# Reading a nanobody interface, mutant by mutant

The target is a phage protein from Pseudomonadota.

Target sequence: MSIVRKGVVVTGEYSGWKIVVVGDHDGDTGGYYLYLKKSDTEGFDYWFEHEAELQAQLFDFEVEWIAY

Starting nanobody, numbered sequentially along the chain: QVQLQESGGGLVQPGGSLRLSCAASGFTIRRYYTNWVRQAPGEGREWVSSISAAGEFTYYADSVKGRFTIARDNVKNTLYLLMDSLKSDDTAVYYCARSTFFSYRNLALYDSWGQGTQVTVSS

Predicted starting complex, target first:
């Protein structure tokens, strides 16, 4: 099952952008996606093979995480 | 072995259309940003378009917005560039290339390149 975390970046160039983490363990890639969204059509996404790489990338952002 | 193979280039009149293909092997296209770059004779390489790893986001140089569309087929592991309303300024060798993270605009950080396909727009 996918792991979903959602939050808002609170500092820096991407302040105010939505950040979302989704697991793809049952999908064709088997890793994790990180979405960084200004809107539904503007943003970036990343793929990581391992959670450790994902967590390292998350340290580059200061995020206010939202309970789900 | 990571490989990228472009095809679909050719000679076309101004106002015409072409579809370029880039077959990827040795990696899963959904894990990476994939990019189109072009190089006109005597010029440096110019970023054209990119699609994000998940495919949720697409990006275009101002010079091609509204005329070019990046797409991909995840089942065939293939990247496309649909080019409409072609102009003589679009004449170039078109390359596909792989990148990761936010580095899609920094061509020095691309880690794999195709051999290129020639597009010639001539009246």

Every structure and binding outcome here is computed, not measured.

## The CDR3 loop

The binder's F102 rests against target F44 and Y46. How does F102I affect the favourability of binding? The prediction is essentially unchanged, so the starting design remains the incumbent, the best so far. Isoleucine keeps the F44 contact and loses Y46, suggesting that phenylalanine is not essential here.

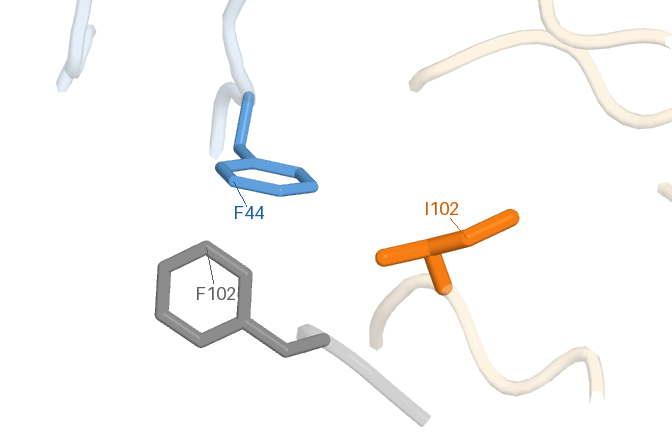
F102I beside target F44, with the old binder laid onto the new pose: old side chain gray, new one orange, target blue. Dashes in these pictures mark polar contacts in a single prediction; only those that persist from model to model count as bonds in the text.

## Around target D45

Binder A54 sits against target Y33, Y35 and D45, hydrogen bonding to D45 through its backbone, while binder E56 touches Y35. Imagine a mutant with A54R and E56V: how would its affinity compare? It is predicted to be lower than the incumbent's. Arginine reaches target M1 and hydrogen bonds to Y35, while valine only grazes target Y35, D40 and D45. Either mutation could be responsible.

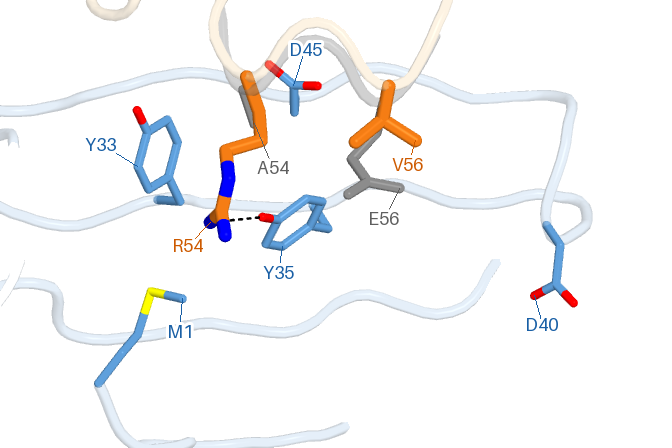
A54R and E56V with target M1, Y33, Y35, D40 and D45.

What happens if A54K replaces that same alanine while F101T replaces a binder ring lying against target Y46? Predicted binding decreases. Lysine keeps alanine's contacts and adds target M1, but threonine finds no lasting partner. Crowding at 54 is plausible, though the pair cannot establish it.

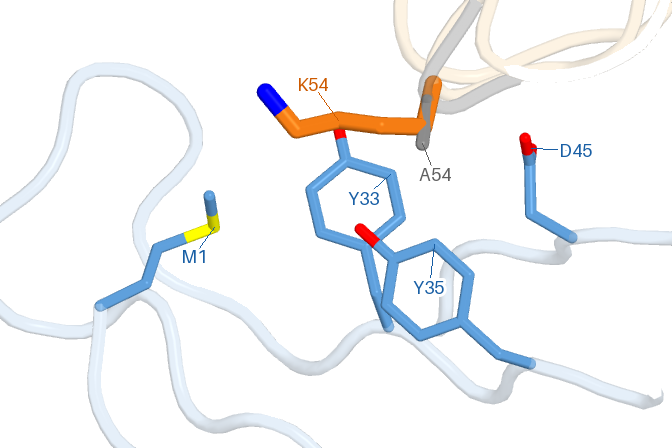
A54K with target M1, Y33, Y35 and D45.

The binder's own Y33 leans on target D45 and hydrogen bonds to its backbone. Does Y33S make the association less stable? Yes, according to the model. Serine has no steady contact with the target, probably because it is too short to put its hydroxyl where tyrosine does.

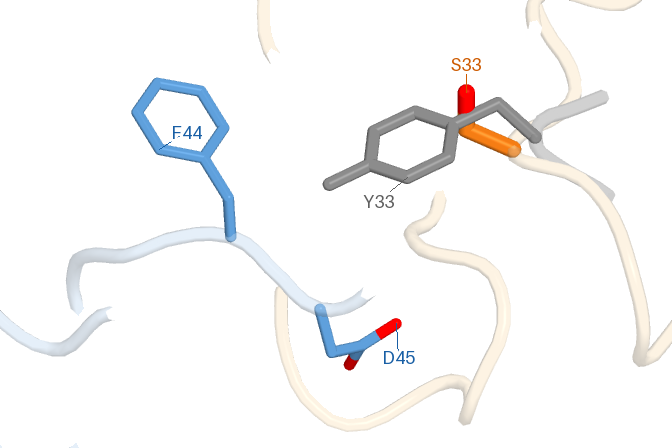
Binder Y33S with target F44 and D45.

Is A54Y, which alone replaces the alanine beside target Y33, Y35 and D45, deleterious to binding? Yes, the predicted loss is large. Tyrosine also reaches target M1, while binder F57 loses contact with target D45 and binder Y59 with target F44. A bulky residue here seems to disturb the fit of CDR2.

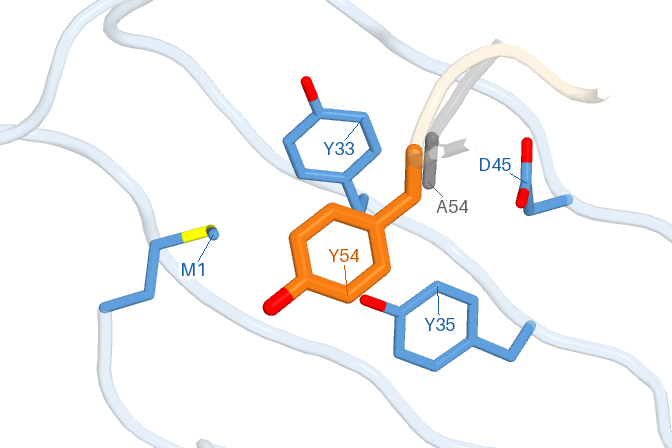
A54Y with target M1, Y33, Y35 and D45.

Can A54S, in the same spot against target Y33, Y35 and D45, out-bind the incumbent? It is predicted to, and it becomes the new incumbent. Serine keeps the backbone bond to D45 and adds one from its hydroxyl, although binder Y59 slips off target F44 and binder F102 off Y46. A small donor likely satisfies the carboxylate without the bulk of arginine, lysine or tyrosine.

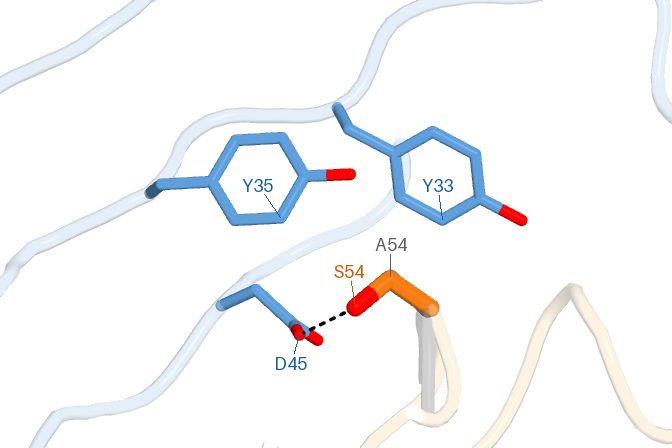
A54S with target Y33, Y35 and D45.

Binder Y33 still bonds to the backbone of target D45. What does Y33F do to the favourability of binding? It falls sharply in the prediction. Phenylalanine merely brushes target F44 and D45. Together with Y33S, this suggests that the position needs both the hydroxyl and the ring that holds it in reach.

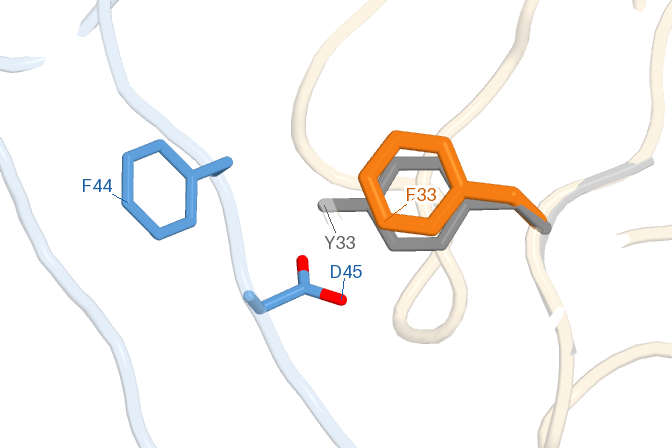
Binder Y33F with target F44 and D45.

## Across CDR1 and CDR2

In the incumbent, binder E56 touches target Y35 and forms a salt bridge with K37. Picture a version differing only by E56R: where would its affinity stand? The computed affinity is comparable, and E56 stays. Arginine still lies on Y35 but puts a positive charge near K37. The contacts do not explain why this costs so little.

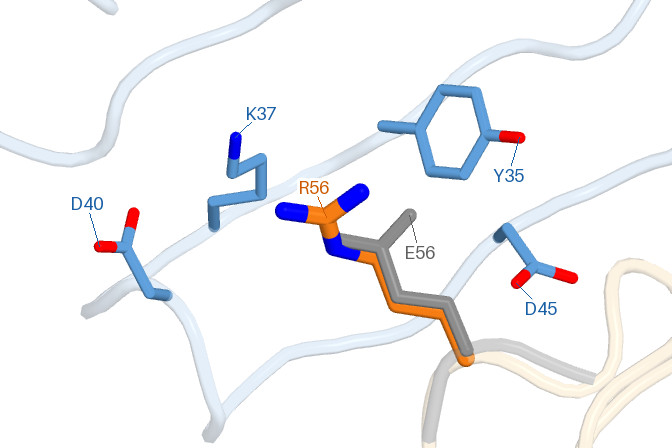
E56R with target Y35, K37, D40 and D45.

Binder R31 lies against target T29 and W47 and bonds to the T29 backbone, much as binder Y33 does with target D45. What happens with R31G and Y33N together? Predicted binding drops steeply. The model cannot place this mutant reliably, so its contacts cannot be read. Losing the tyrosine probably contributes, given the single mutants at 33.

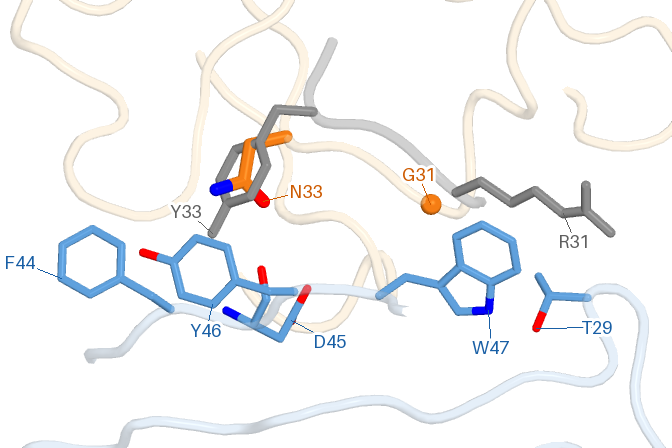
Binder R31G and Y33N with target T29, F44, D45, Y46 and W47.

Binder A53 offers target D45 a backbone hydrogen bond. Does A53R destabilize the complex? Yes, the modelled association is less stable. The bond survives, and arginine gains contact with target Y46 and W47, so the contacts alone do not explain the loss. Confining a long, charged side chain may cost more than it returns.

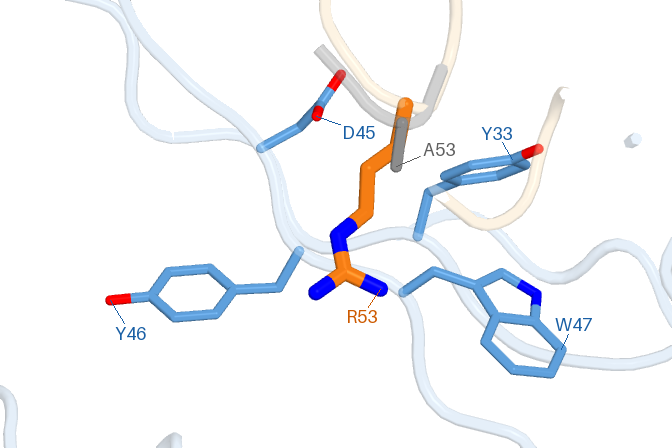
A53R with target Y33, D45, Y46 and W47.

Binder F57 spreads over target K37 and the stretch from T41 to D45, while binder R31 holds target T29 and W47. Is combining R31G with F57Y harmful? Yes, severely so in the prediction. Glycine only skims W47, and tyrosine covers T41 through F44 but loses K37 and D45. Both sites give up contact, so the blame cannot be divided.

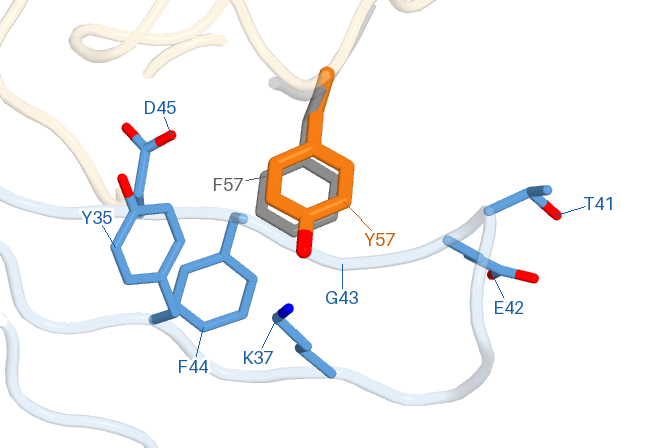
F57Y with target Y35, K37 and T41 through D45.

Binder R30 makes a salt bridge with target D28 and a backbone hydrogen bond to target Y33. Can R30E out-bind the incumbent? No, it is predicted to fall far short. Glutamate keeps the backbone bond and touches target T29, but sits close to the negative D28. Attraction has probably turned into repulsion.

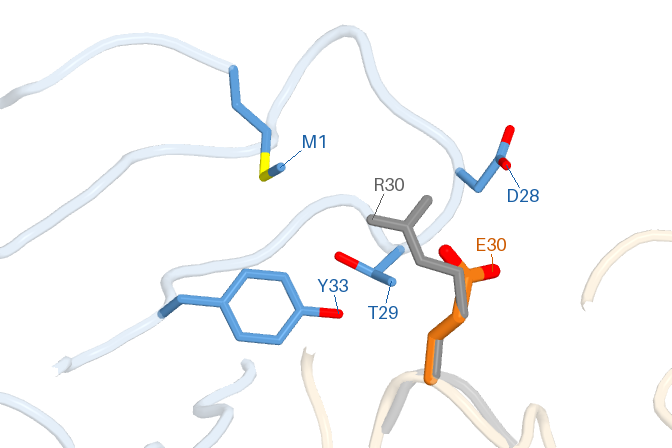
R30E with target M1, D28, T29 and Y33.

How does the favourability of binding respond when F57N replaces the ring covering target K37 and T41 through D45? It is computed to drop a long way. Asparagine touches target G43 and hydrogen bonds to its backbone and to D45, while binder E56 loses its salt bridge. The new polar bonds appear a poor substitute for broad packing.

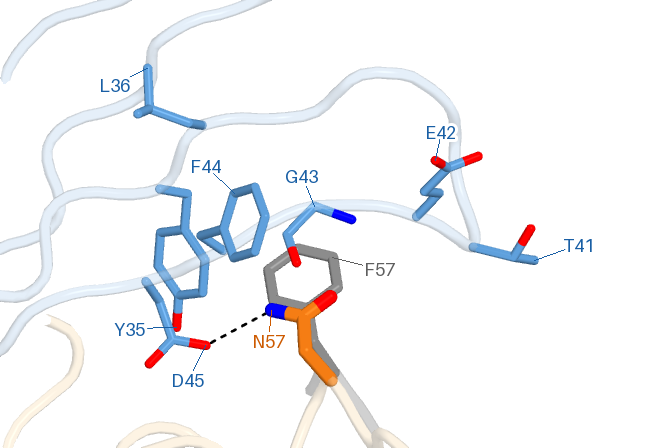
F57N with target Y35, L36 and T41 through D45.

## CDR3 and its neighbouring loops

In the incumbent, binder F102 has no persistent target contact. Suppose only F102H is introduced: how would affinity compare? It is predicted to be higher, and this mutant becomes the incumbent. Histidine settles against target Y46 and hydrogen bonds to target Q57. A ring with polar atoms may suit this spot better than the purely hydrophobic phenylalanine or isoleucine.

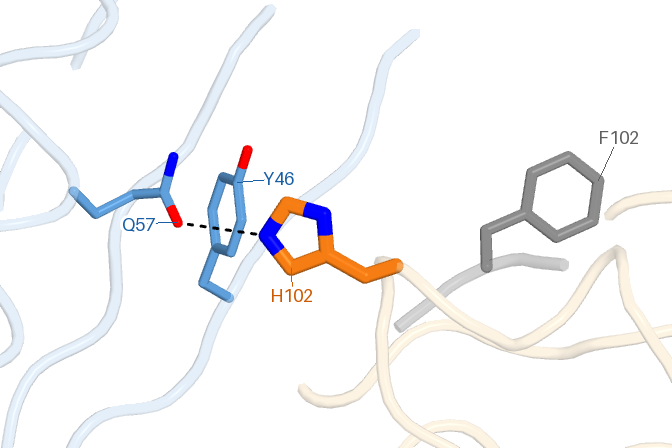
F102H with target Y46 and Q57, the old binder laid onto the new pose.

Binder T28 has no steady partner, while binder F101 now rests on target F44 and Y46. What happens on introducing T28N and F101S? Predicted binding increases, and both mutations are carried forward. Asparagine hydrogen bonds to target D28, whereas serine makes no lasting contact. Neither can be credited alone, but the ring at 101 appears dispensable in this setting.

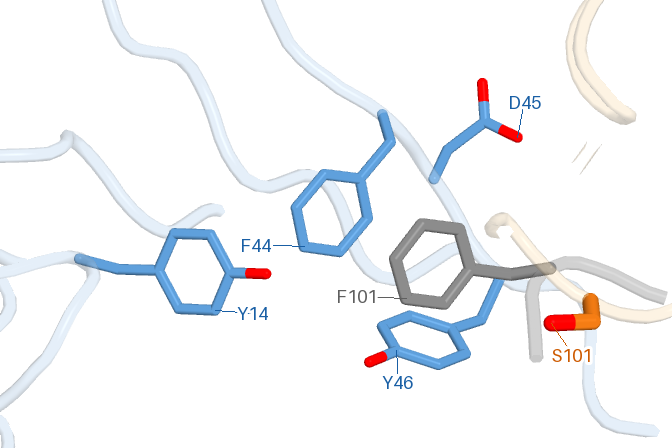
F101S with target Y14, F44, D45 and Y46.

Binder F57 still spans target K37 and T41 through D45. Does F57Q make the association less stable? Yes, the model finds it weaker. Glutamine touches only target E42 and G43, bonding to the G43 backbone. As with asparagine, an amide seems unable to replace the ring's flat surface.

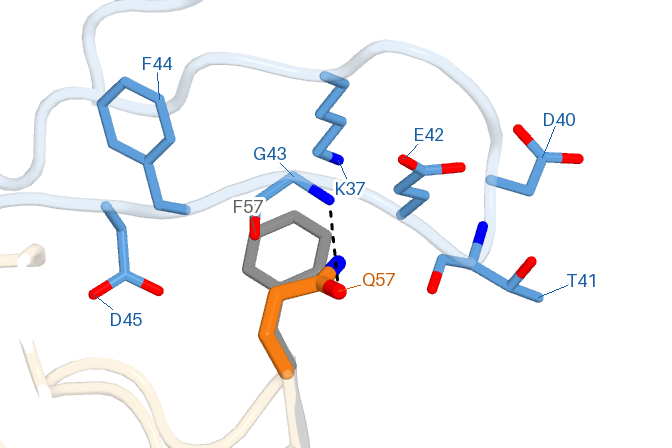
F57Q with target K37 and D40 through D45.

Binder R31 still lies along target T29 and W47, bonded to the T29 backbone. Is R31K deleterious? No, it is predicted to be neutral, and the incumbent stays. Lysine loses the bond but keeps both packing contacts, and binder H102 gains a hydrogen bond to target Y46. A long, positive side chain may be enough here.

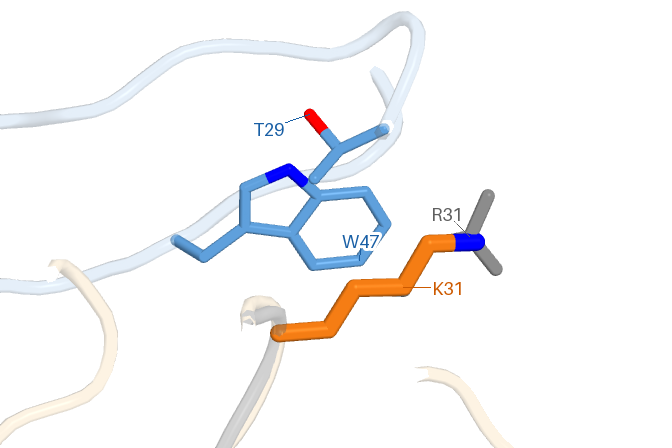
R31K with target T29 and W47.

Binder S103 makes no consistent contact with the target. Can S103Y out-bind the incumbent? No, the prediction is a tie, and serine stays. Tyrosine only just reaches target Y14, probably too lightly to matter.

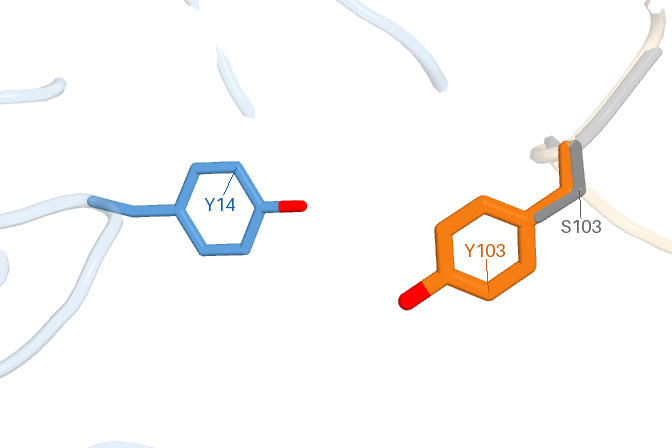
S103Y with target Y14.

## The interface as a whole

The top-ranked design carries T28N, A54S, F101S and F102H. It has a confidently modelled interface and is predicted to bind far better than the starting nanobody.

Final sequence: QVQLQESGGGLVQPGGSLRLSCAASGFNIRRYYTNWVRQAPGEGREWVSSISASGEFTYYADSVKGRFTIARDNVKNTLYLLMDSLKSDDTAVYYCARSTSHSYRNLALYDSWGQGTQVTVSS

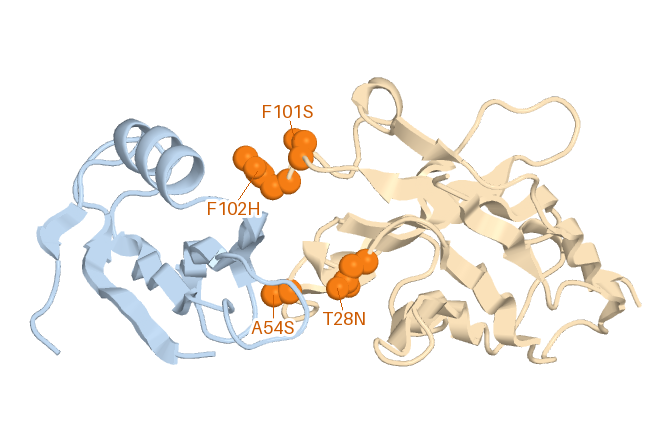
The final complex, with the target pale blue, the binder pale orange and side chains that differ from the start as orange spheres.

The predictions favor a binder that surrounds target D45 with hydrogen bonds, supplied by binder S52, the backbone of A53, S54 and Y33. They favor small residues at binder positions 53 and 54, with serine the best tried at 54, and tyrosine at 33. Phenylalanine at binder position 57 provides broad packing over target K37 and T41 through D45.

Near the target's D28 and T29 loop, the models prefer arginine to glutamate at binder position 30, although its salt bridge is absent from the final model. Position 31 accepts arginine or lysine, and N28 is favored in company with S101. Histidine is the best tried at 102, but its partners shift, and in the final model it rests on target F44. Binder positions 56 and 103 tolerate the single mutations tried.

The changes that the predictions argue against are bulk at binder positions 53 and 54, loss of either the ring or the hydroxyl at 33, an amide at 57, and a negative charge at 30.